# Substitutions in a minibinder against saccharopine dehydrogenase

The target was saccharopine dehydrogenase (NAD+, L-lysine-forming) from Sordariomyceta.

Target sequence: MAPTVLHLRSETKHLEHRSALTPATTAELIKAGYIVNVERSPERIFDDEEFEKAGATLVPEHSWVDAPKEHIIVGLKELEEKDFPLKHVHVQFAHCYKHQAGWENVLARFPRGGGTLLDLEFLVDEHGRRVAAFGFHAGFAGAALALEVWAWQLNHSEPFPGVESYPNEDALIADVQKAVKEGVAKAGRLPRVIVIGARGRCGSGAVSALQKAGIPDENILDWDMAETAKGGPFKEITDSDIFVNCIYLTSKIPNFVNKESLQVPDRQLSVVCDVSADTTSPFTPVPIYTVATTFDKPTVPVDGLASGPPLSVISIDHLPSLLPREASEAFSHDLLPSLLTLNDWQNSPVWARAKKLFDEKVATLPESALQK

Starting binder sequence: MRLMSDLTRDEQRQALDAARAAAERLGSPYIMGARRRQLERFLADDNDYDTDDVGFLAYRDEDGRMQVAVWER

Folding the sequences together gives this model.
Amino acid sequence: MAPTVLHLRSETKHLEHRSALTPATTAELIKAGYIVNVERSPERIFDDEEFEKAGATLVPEHSWVDAPKEHIIVGLKELEEKDFPLKHVHVQFAHCYKHQAGWENVLARFPRGGGTLLDLEFLVDEHGRRVAAFGFHAGFAGAALALEVWAWQLNHSEPFPGVESYPNEDALIADVQKAVKEGVAKAGRLPRVIVIGARGRCGSGAVSALQKAGIPDENILDWDMAETAKGGPFKEITDSDIFVNCIYLTSKIPNFVNKESLQVPDRQLSVVCDVSADTTSPFTPVPIYTVATTFDKPTVPVDGLASGPPLSVISIDHLPSLLPREASEAFSHDLLPSLLTLNDWQNSPVWARAKKLFDEKVATLPESALQK
Amino acid sequence: MRLMSDLTRDEQRQALDAARAAAERLGSPYIMGARRRQLERFLADDNDYDTDDVGFLAYRDEDGRMQVAVWER
């Protein structure tokens, strides 16, 4: 039997340094008998040589387009907006199953070419739990950045400047600890932080970053479903210096915080990090901003507040990219058991579930999308 | 709102029916099949499937009907 070939493509999304495979998981796949072709990439956090040392064959950037149709194309994020039909099995986040802008054109490329999308966002085990997710690092990066913004606003009147991805966690935490020290020098105290979703993947990441930054446990208010069941808005949010939201909702509930609740005269809150930011969702429990932010412009102000400190919102929807090495290592490690079944993906339960969902979503396409 | 674990078995069944109906009405853009399946497994197995990535809160609407908010976390 010919070995299964996995083709790791370069990411084309601006500033995406993460990878669905790492040198470590590539080595495990090769040990299991896979051939792994890795596109060269200047953007990826792992050097091309790290993959070559793991046993991969380096191939030209963008060569997946011409790869044999039996090769499985592994990526992380969306492909470039192009029209040509897709003939391969693709493993990636495609962001086309929740009626995102342009979802029809993204999804339709696969059936037009006889290809298949195995979407990583919806890859679940037999218990319905996602097999791999970036939630921990989304929360970790969000809380870390929120501390930097908090300290910045105490010492500067101009908006927080951009950040770039860090090479590793130690570098990020060193900067955050420096920022916290400068913020404490100005404020005369450590910040108080409320984390909603604290017992999930995202919130546990946020709490971990806060603890590593030197924030004492008594300054961290760990909230989740039990604490929020009474319904917001919550005074505990406006009493905190920082609010980290790690909750994404599928139905409307009372807001955790809103423009009206922010008008209290004793508001301490100066930073909101919405780790779960999705400006297309009608269900946000934090309707105090309308735009997504980016690493080069991480914050948007909340205008119209009569008193209290300036309030900034971080609404970056790709926070794990702040720590691309650790985020990729954790994600790919969790994905590896599923990757090891790709040689028989049509019969593998985890991939068969992903294929069934793909077929269901394709069935919802209008005929015009299928006919280019 | 109430934790699913605080509901009676009959109330949990009503919440599942509401989540399924909501998923069908919304055309899956907001309630994905994987999340609906996770809720169904929670109720079928009588296990705690409140996981580190999904949780559930139940409430009654103005007509007294059980509804569920699905929390991704």
């Amino acid at each position: 039997m010919a070995p299964t070939v996995l083709h790791l493509r370069s990411e084309t999304k601006h500033l995406e340094h993460r990878s669905a495979l790492t040198p470590a998981t590539t080595a495990e796949l090769i040990k299991a008998g896979y051939i792994v072709n890795v596109e060269r990439s200047p953007e990826r956090i792992f050097d091309d040589e790290e993959f070559e040392k793991a046993g991969a064959t380096l191939v030209p950037e963008h060569s997946w387009v011409d790869a044999p149709k039996e090769h499985i194309i592994v990526g992380l994020k969306e492909l470039e907006e192009k029209d040509f039909p897709l003939k391969h099995v693709h493993v990636q986040f495609a962001h086309c199953y929740k009626h995102q802008a342009g979802w029809e054109n993204v999804l339709a490329r696969f059936p037009r070419g006889g290809g298949t999308l195995l979407d990583l966002e919806f890859l679940v085990d037999e218990h319905g739990r996602r097999v791999a997710a970036f939630g921990f690092h989304a929360g970790f990066a969000g809380a870390a950045l929120a501390l930097e913004v908090w300290a910045w606003q105490l010492n500067h009147s101009e908006p927080f400047p951009g950040v770039e991805s860090y090479p590793n966690e130690d570098a990020l935490i060193a900067d955050v600890q420096k920022a916290v020290k400068e913020g404490v020098a100005k404020a005369g105290r450590l910040p108080r932080v409320i984390v909603i979703g604290a017992r999930g993947r995202c919130g546990s990441g946020a709490v971990s970053a806060l603890q590593k930054a030197g924030i004492p446990d008594e300054n961290i208010l760990d909230w989740d479903m039990a604490e929020t069941a009474k319904g917001g808005p919550f005074k505990e949010i406006t009493d905190s210096d920082i609010f980290v939201n790690c909750i994404y909702l599928t139905s409307k509930i009372p807001n955790f915080v809103n423009k009206e609740s922010l008008q209290v005269p004793d508001r301490q809150l100066s930073v909101v990090c919405d780790v779960s930011a999705d400006t297309t969702s009608p269900f946000t429990p934090v309707p105090i901003y309308t735009v997504a932010t980016t690493f080069d412009k991480p914050t948007v102000p909340v205008d119209g507040l009569a008193s209290g400190p300036p309030l900034s919102v971080i609404s970056i929807d790709h926070l794990p990219s702040l720590l691309p090495r650790e985020a990729s290592e954790a994600f790919s490690h969790d994905l590896l058991p599923s990757l090891l079944t790709l040689n028989d993906w049509q019969n593998s339960p985890v991939w068969a579930r992903a294929k069934k969902l793909f077929d269901e979503k394709v069935a919802t396409l209008p005929e015009s999308a299928l006919q280019k | 709102m109430r934790l699913m674990s605080d509901l009676t078995r009959d109330e949990q069944r009503q919440a599942l029916d509401a989540a399924r109906a909501a998923a069908e009405r919304l055309g899956s853009p907001y309630i994905m099949g994987a999340r609906r399946r996770q809720l169904e497994r929670f109720l079928a197995d009588d296990n705690d499937y409140d996981t580190d990535d999904v949780g559930f809160l139940a409430y009654r609407d103005e007509d007294g009907r059980m509804q569920v908010a699905v929390w991704e976390r």

Every structure and effect described here came from comparing computed complexes, and none was measured.

## 1. Y49F and D53E

We began with the starting binder as the reference and changed two loop residues. Y49 lay against target H127, while D53 only grazed target R129, R130 and R201.

The pair was predicted to be tolerated, with essentially no change, so the reference stayed. F49 had no stable contact, E53 rested on target R129, and binder Y30 picked up target K98 and F122. These gains and losses may have cancelled.

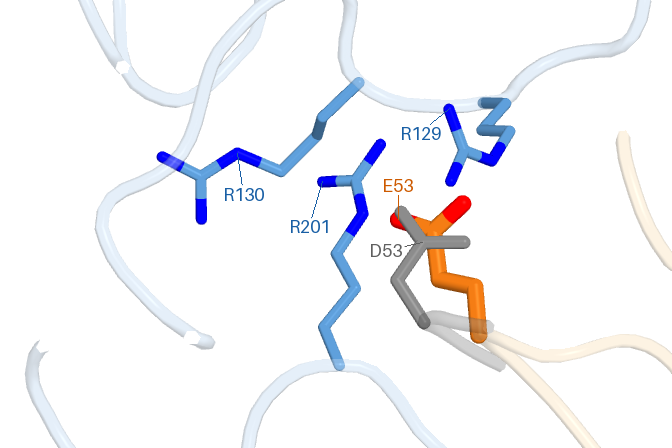
D53E near target R129, R130 and R201, with the old side chain gray, the new one orange and target residues blue. The close-ups each come from a single predicted structure, whose polar contacts are dashed; some don't hold up in repeat predictions, and the text doesn't count them.

## 2. M32L, R37Y and R73E

In the binder's second helix, M32 touched target F122 and R37 had no regular partner. The terminal R73 lay against target G200 and formed a salt bridge with target D224.

The predicted effect was strongly negative, and the variant could not be placed reliably. Glutamate facing D224 would turn attraction into repulsion, though the helix substitutions may also have contributed.

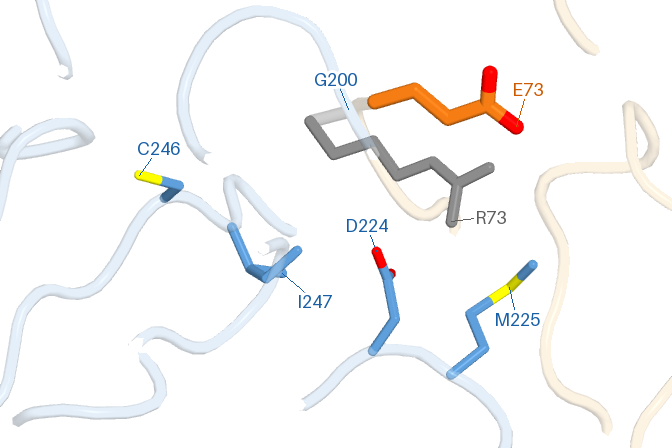
R73E with target G200, D224 and I247.

## 3. L3I and R35S

Binder L3, in the opening loop, sat against target M225 and A226. R35, in the second helix, made no lasting contact.

This variant scored far below the reference, with no dependable binding position. Isoleucine branches closer to the backbone than leucine and might fit that patch poorly, but R35S could equally have been responsible.

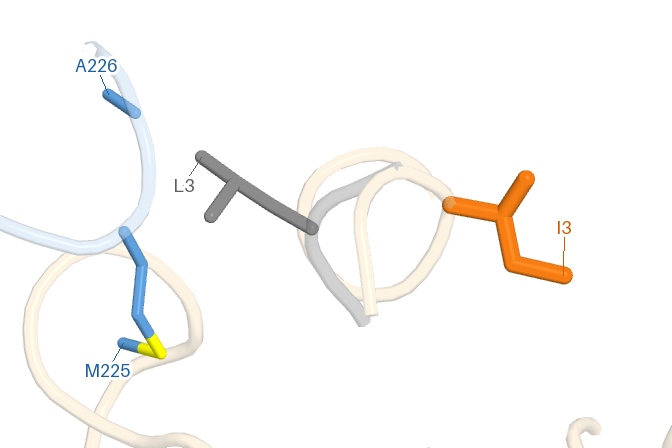
Overlay of L3I beside target M225 and A226.

## 4. A34M, E72R and R73K

Binder A34, in the second helix, touched target V124. E72, in the second strand, lay against target Y248, their backbones hydrogen-bonded, and R73 paired with target D224.

Together the substitutions were predicted to be severely damaging, leaving the complex uncertain. Lysine kept the positive charge but lacked arginine's broad bonding group. The added bulk at 34 and reversed charge at 72 were also suspects.

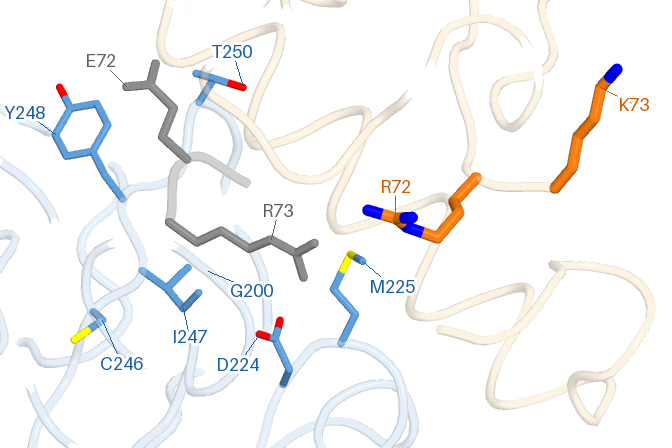
Overlay of R73K and E72R near target D224, I247 and Y248.

## 5. E72R and R73H

Here only the binder's last two residues changed, those contacting target Y248, G200 and D224.

The variant was expected to be a much weaker binder, and no convincing complex emerged. Histidine, shorter and mostly neutral, would probably replace the salt bridge poorly, although its effect could not be separated from E72R.

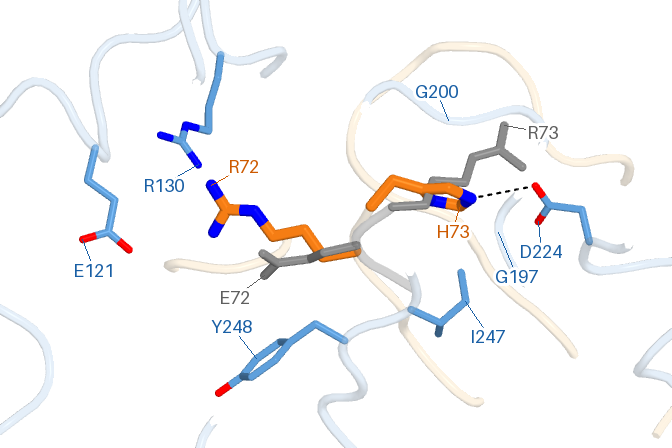
R73H and E72R with target R130, D224 and Y248.

## 6. Y30R, D50R and L57N

Binder Y30, in the second helix, brushed target T250, and loop residue D50 brushed target M225. L57, in the first strand, packed against that same methionine.

These substitutions were predicted to impair binding greatly, and the binder's placement became unreliable. Plausibly, the added arginines suited an arginine-rich site badly, or polar asparagine removed useful hydrophobic packing.

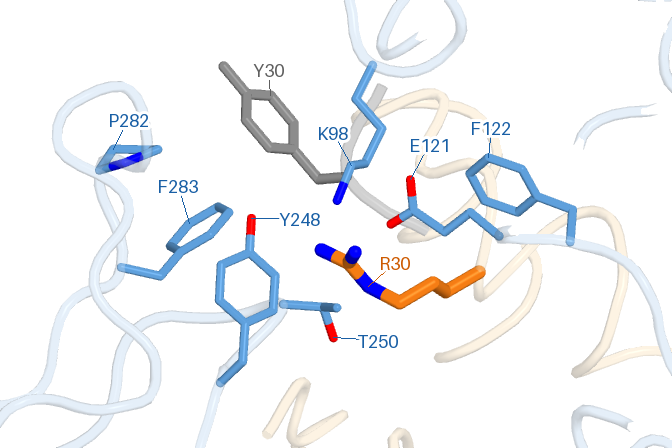
Overlay of Y30R near target K98, F122 and T250.

## 7. S5A and W71Y

Binder loop residue S5 had no stable contact. W71, in the second strand, occupied a largely hydrophobic pocket formed by target D224, M225, T228, I247, L249, I253 and F256.

The predicted effect was positive, and this variant became the reference. Y71 kept M225, I247, L249 and I253 and hydrogen-bonded to T228, while binder V70 lost its hydrogen bonds to target T250. With A5 still making no steady contact, tyrosine's combination of ring and hydroxyl seemed the likelier cause.

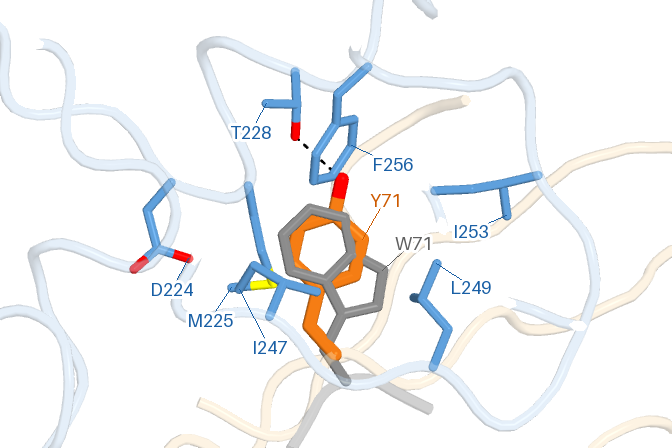
W71Y among target M225, T228, I247, L249 and I253.

## 8. V70Q, Y71I and R73A

Binder V70 now only skimmed target residues Y248 to S251. Y71 sat in the pocket, and R73 touched target G200 and I247 while pairing with D224.

The variant scored far below the reference and gave no trustworthy arrangement. Removing the ring, its hydroxyl and the salt bridge together probably left too little to anchor this end.

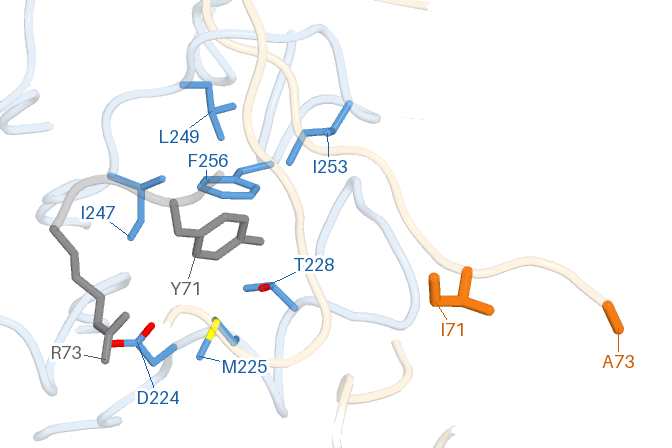
Overlay of Y71I and R73A with target D224, M225, T228 and I247.

## 9. L3I, R41K and E72P

Binder L3 contacted target M225 and A226, helical R41 hydrogen-bonded to target H127, and E72 paired its backbone with target Y248.

The combination was predicted to be highly damaging, and the modelled complex was unreliable. Proline lacks a backbone amide hydrogen and could have disrupted the Y248 pairing. L3I had also appeared in variant 3, but was never tested alone.

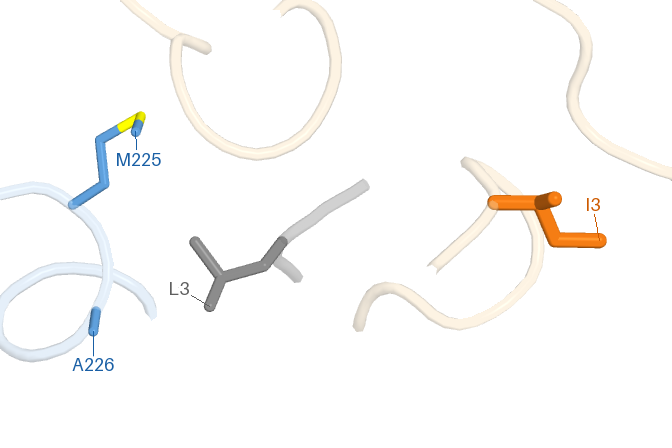
Overlay of L3I against target M225 and A226.

## 10. F56L and Y71D

Binder F56, in the first strand, made marginal contact with target M225. Y71 packed in the pocket and bonded to target T228.

The predicted effect was sharply negative, with no credible placement. Aspartate would put a charge among hydrophobic side chains and near target D224, a likely penalty, though F56L might have disturbed the binder's fold.

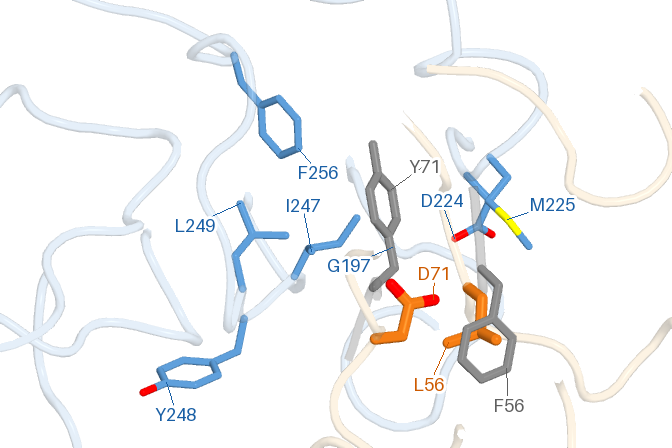
Y71D and F56L with target D224, M225, I247 and L249.

## 11. Y71W

This single substitution restored tryptophan while keeping A5. The outgoing tyrosine had touched target M225, I247, L249 and I253 and bonded to T228.

It was predicted to impair binding, so Y71 stayed. Tryptophan additionally reached target D224 and F256, and binder V70 regained a backbone bond to target T250, but the T228 hydrogen bond disappeared. This isolated the preference for tyrosine and suggested that a well-placed hydroxyl mattered more than broader contact.

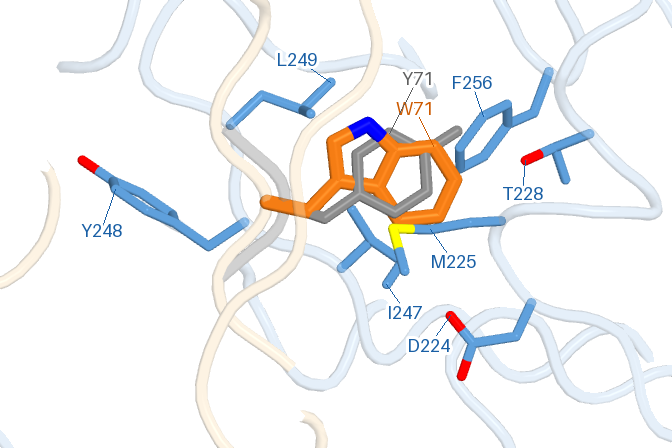
Y71W among target D224, M225, T228 and F256.

## 12. R36L

Binder R36, in the second helix, had no persistent contact with the target.

Leucine was predicted to be advantageous, and the variant became the reference. L36 had no persistent contact either, so the interface did not explain the gain. Perhaps it steadied the binder or relieved crowded positive charge.

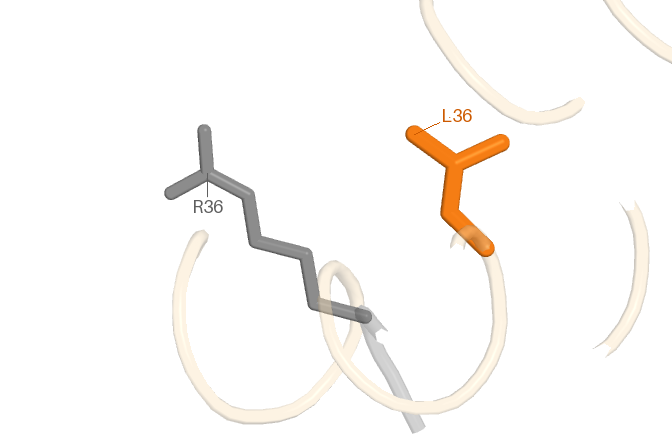
Overlay of R36L, with no target residue near enough to draw.

## 13. A22V, Y30F and R35Y

Binder A22 lay in the first helix, and Y30 and R35 in the second. None steadily touched the target in the reference.

This variant was expected to be a much stronger binder and became the reference. F30 packed against target F122, V124 and R130, V22 grazed target T250, and Y35 found no regular partner.

Elsewhere, binder L26 gained target T250, and R37 bonded to the backbone of target H127, despite approaching the like-charged R129. Binder Q38 lost target G128, while R41 and D52 lost hydrogen bonds to target H127 and R201, respectively. New hydrophobic packing around F30 was a plausible cause, but no substitution was isolated.

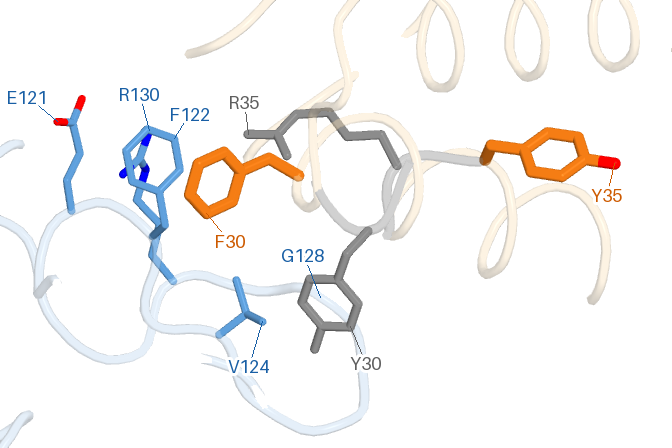
Overlay of Y30F and R35Y with target F122, V124 and R130.

## What the predictions favored

Variant 13 was the best overall, carrying S5A, A22V, Y30F, R35Y, R36L and W71Y. It scored far above the start, with a confidently modelled interface.

Final binder sequence: MRLMADLTRDEQRQALDAARAVAERLGSPFIMGAYLRQLERFLADDNDYDTDDVGFLAYRDEDGRMQVAVYER

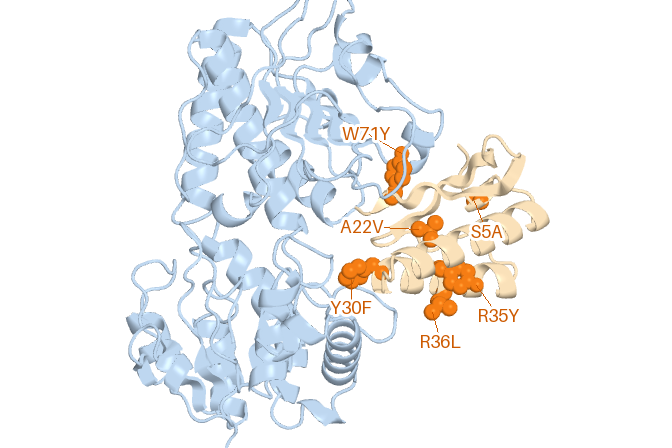
The final complex, with the target pale blue, the binder pale orange and side chains differing from the start as orange spheres.

The clearest predicted preference was tyrosine at binder position 71, packing into the pocket around target M225 and I247 while bonding to T228. Beside it, the favored design paired the backbone of E72 with target Y248 and set R73 against target D224.

It also placed hydrophobic binder residues L3 and L57 on target M225, L26 on target T250, and P29 and F30 on target F122 and V124. Acidic binder residues met the target's arginines, D50 and D52 pairing with R129, and D53 with R201.

The predictions argued against tryptophan at binder position 71. More tentatively, since these changes came only in combinations, they discouraged nonaromatic residues there, replacing R73, arginine or proline at 72, isoleucine at 3, and a polar residue at 57.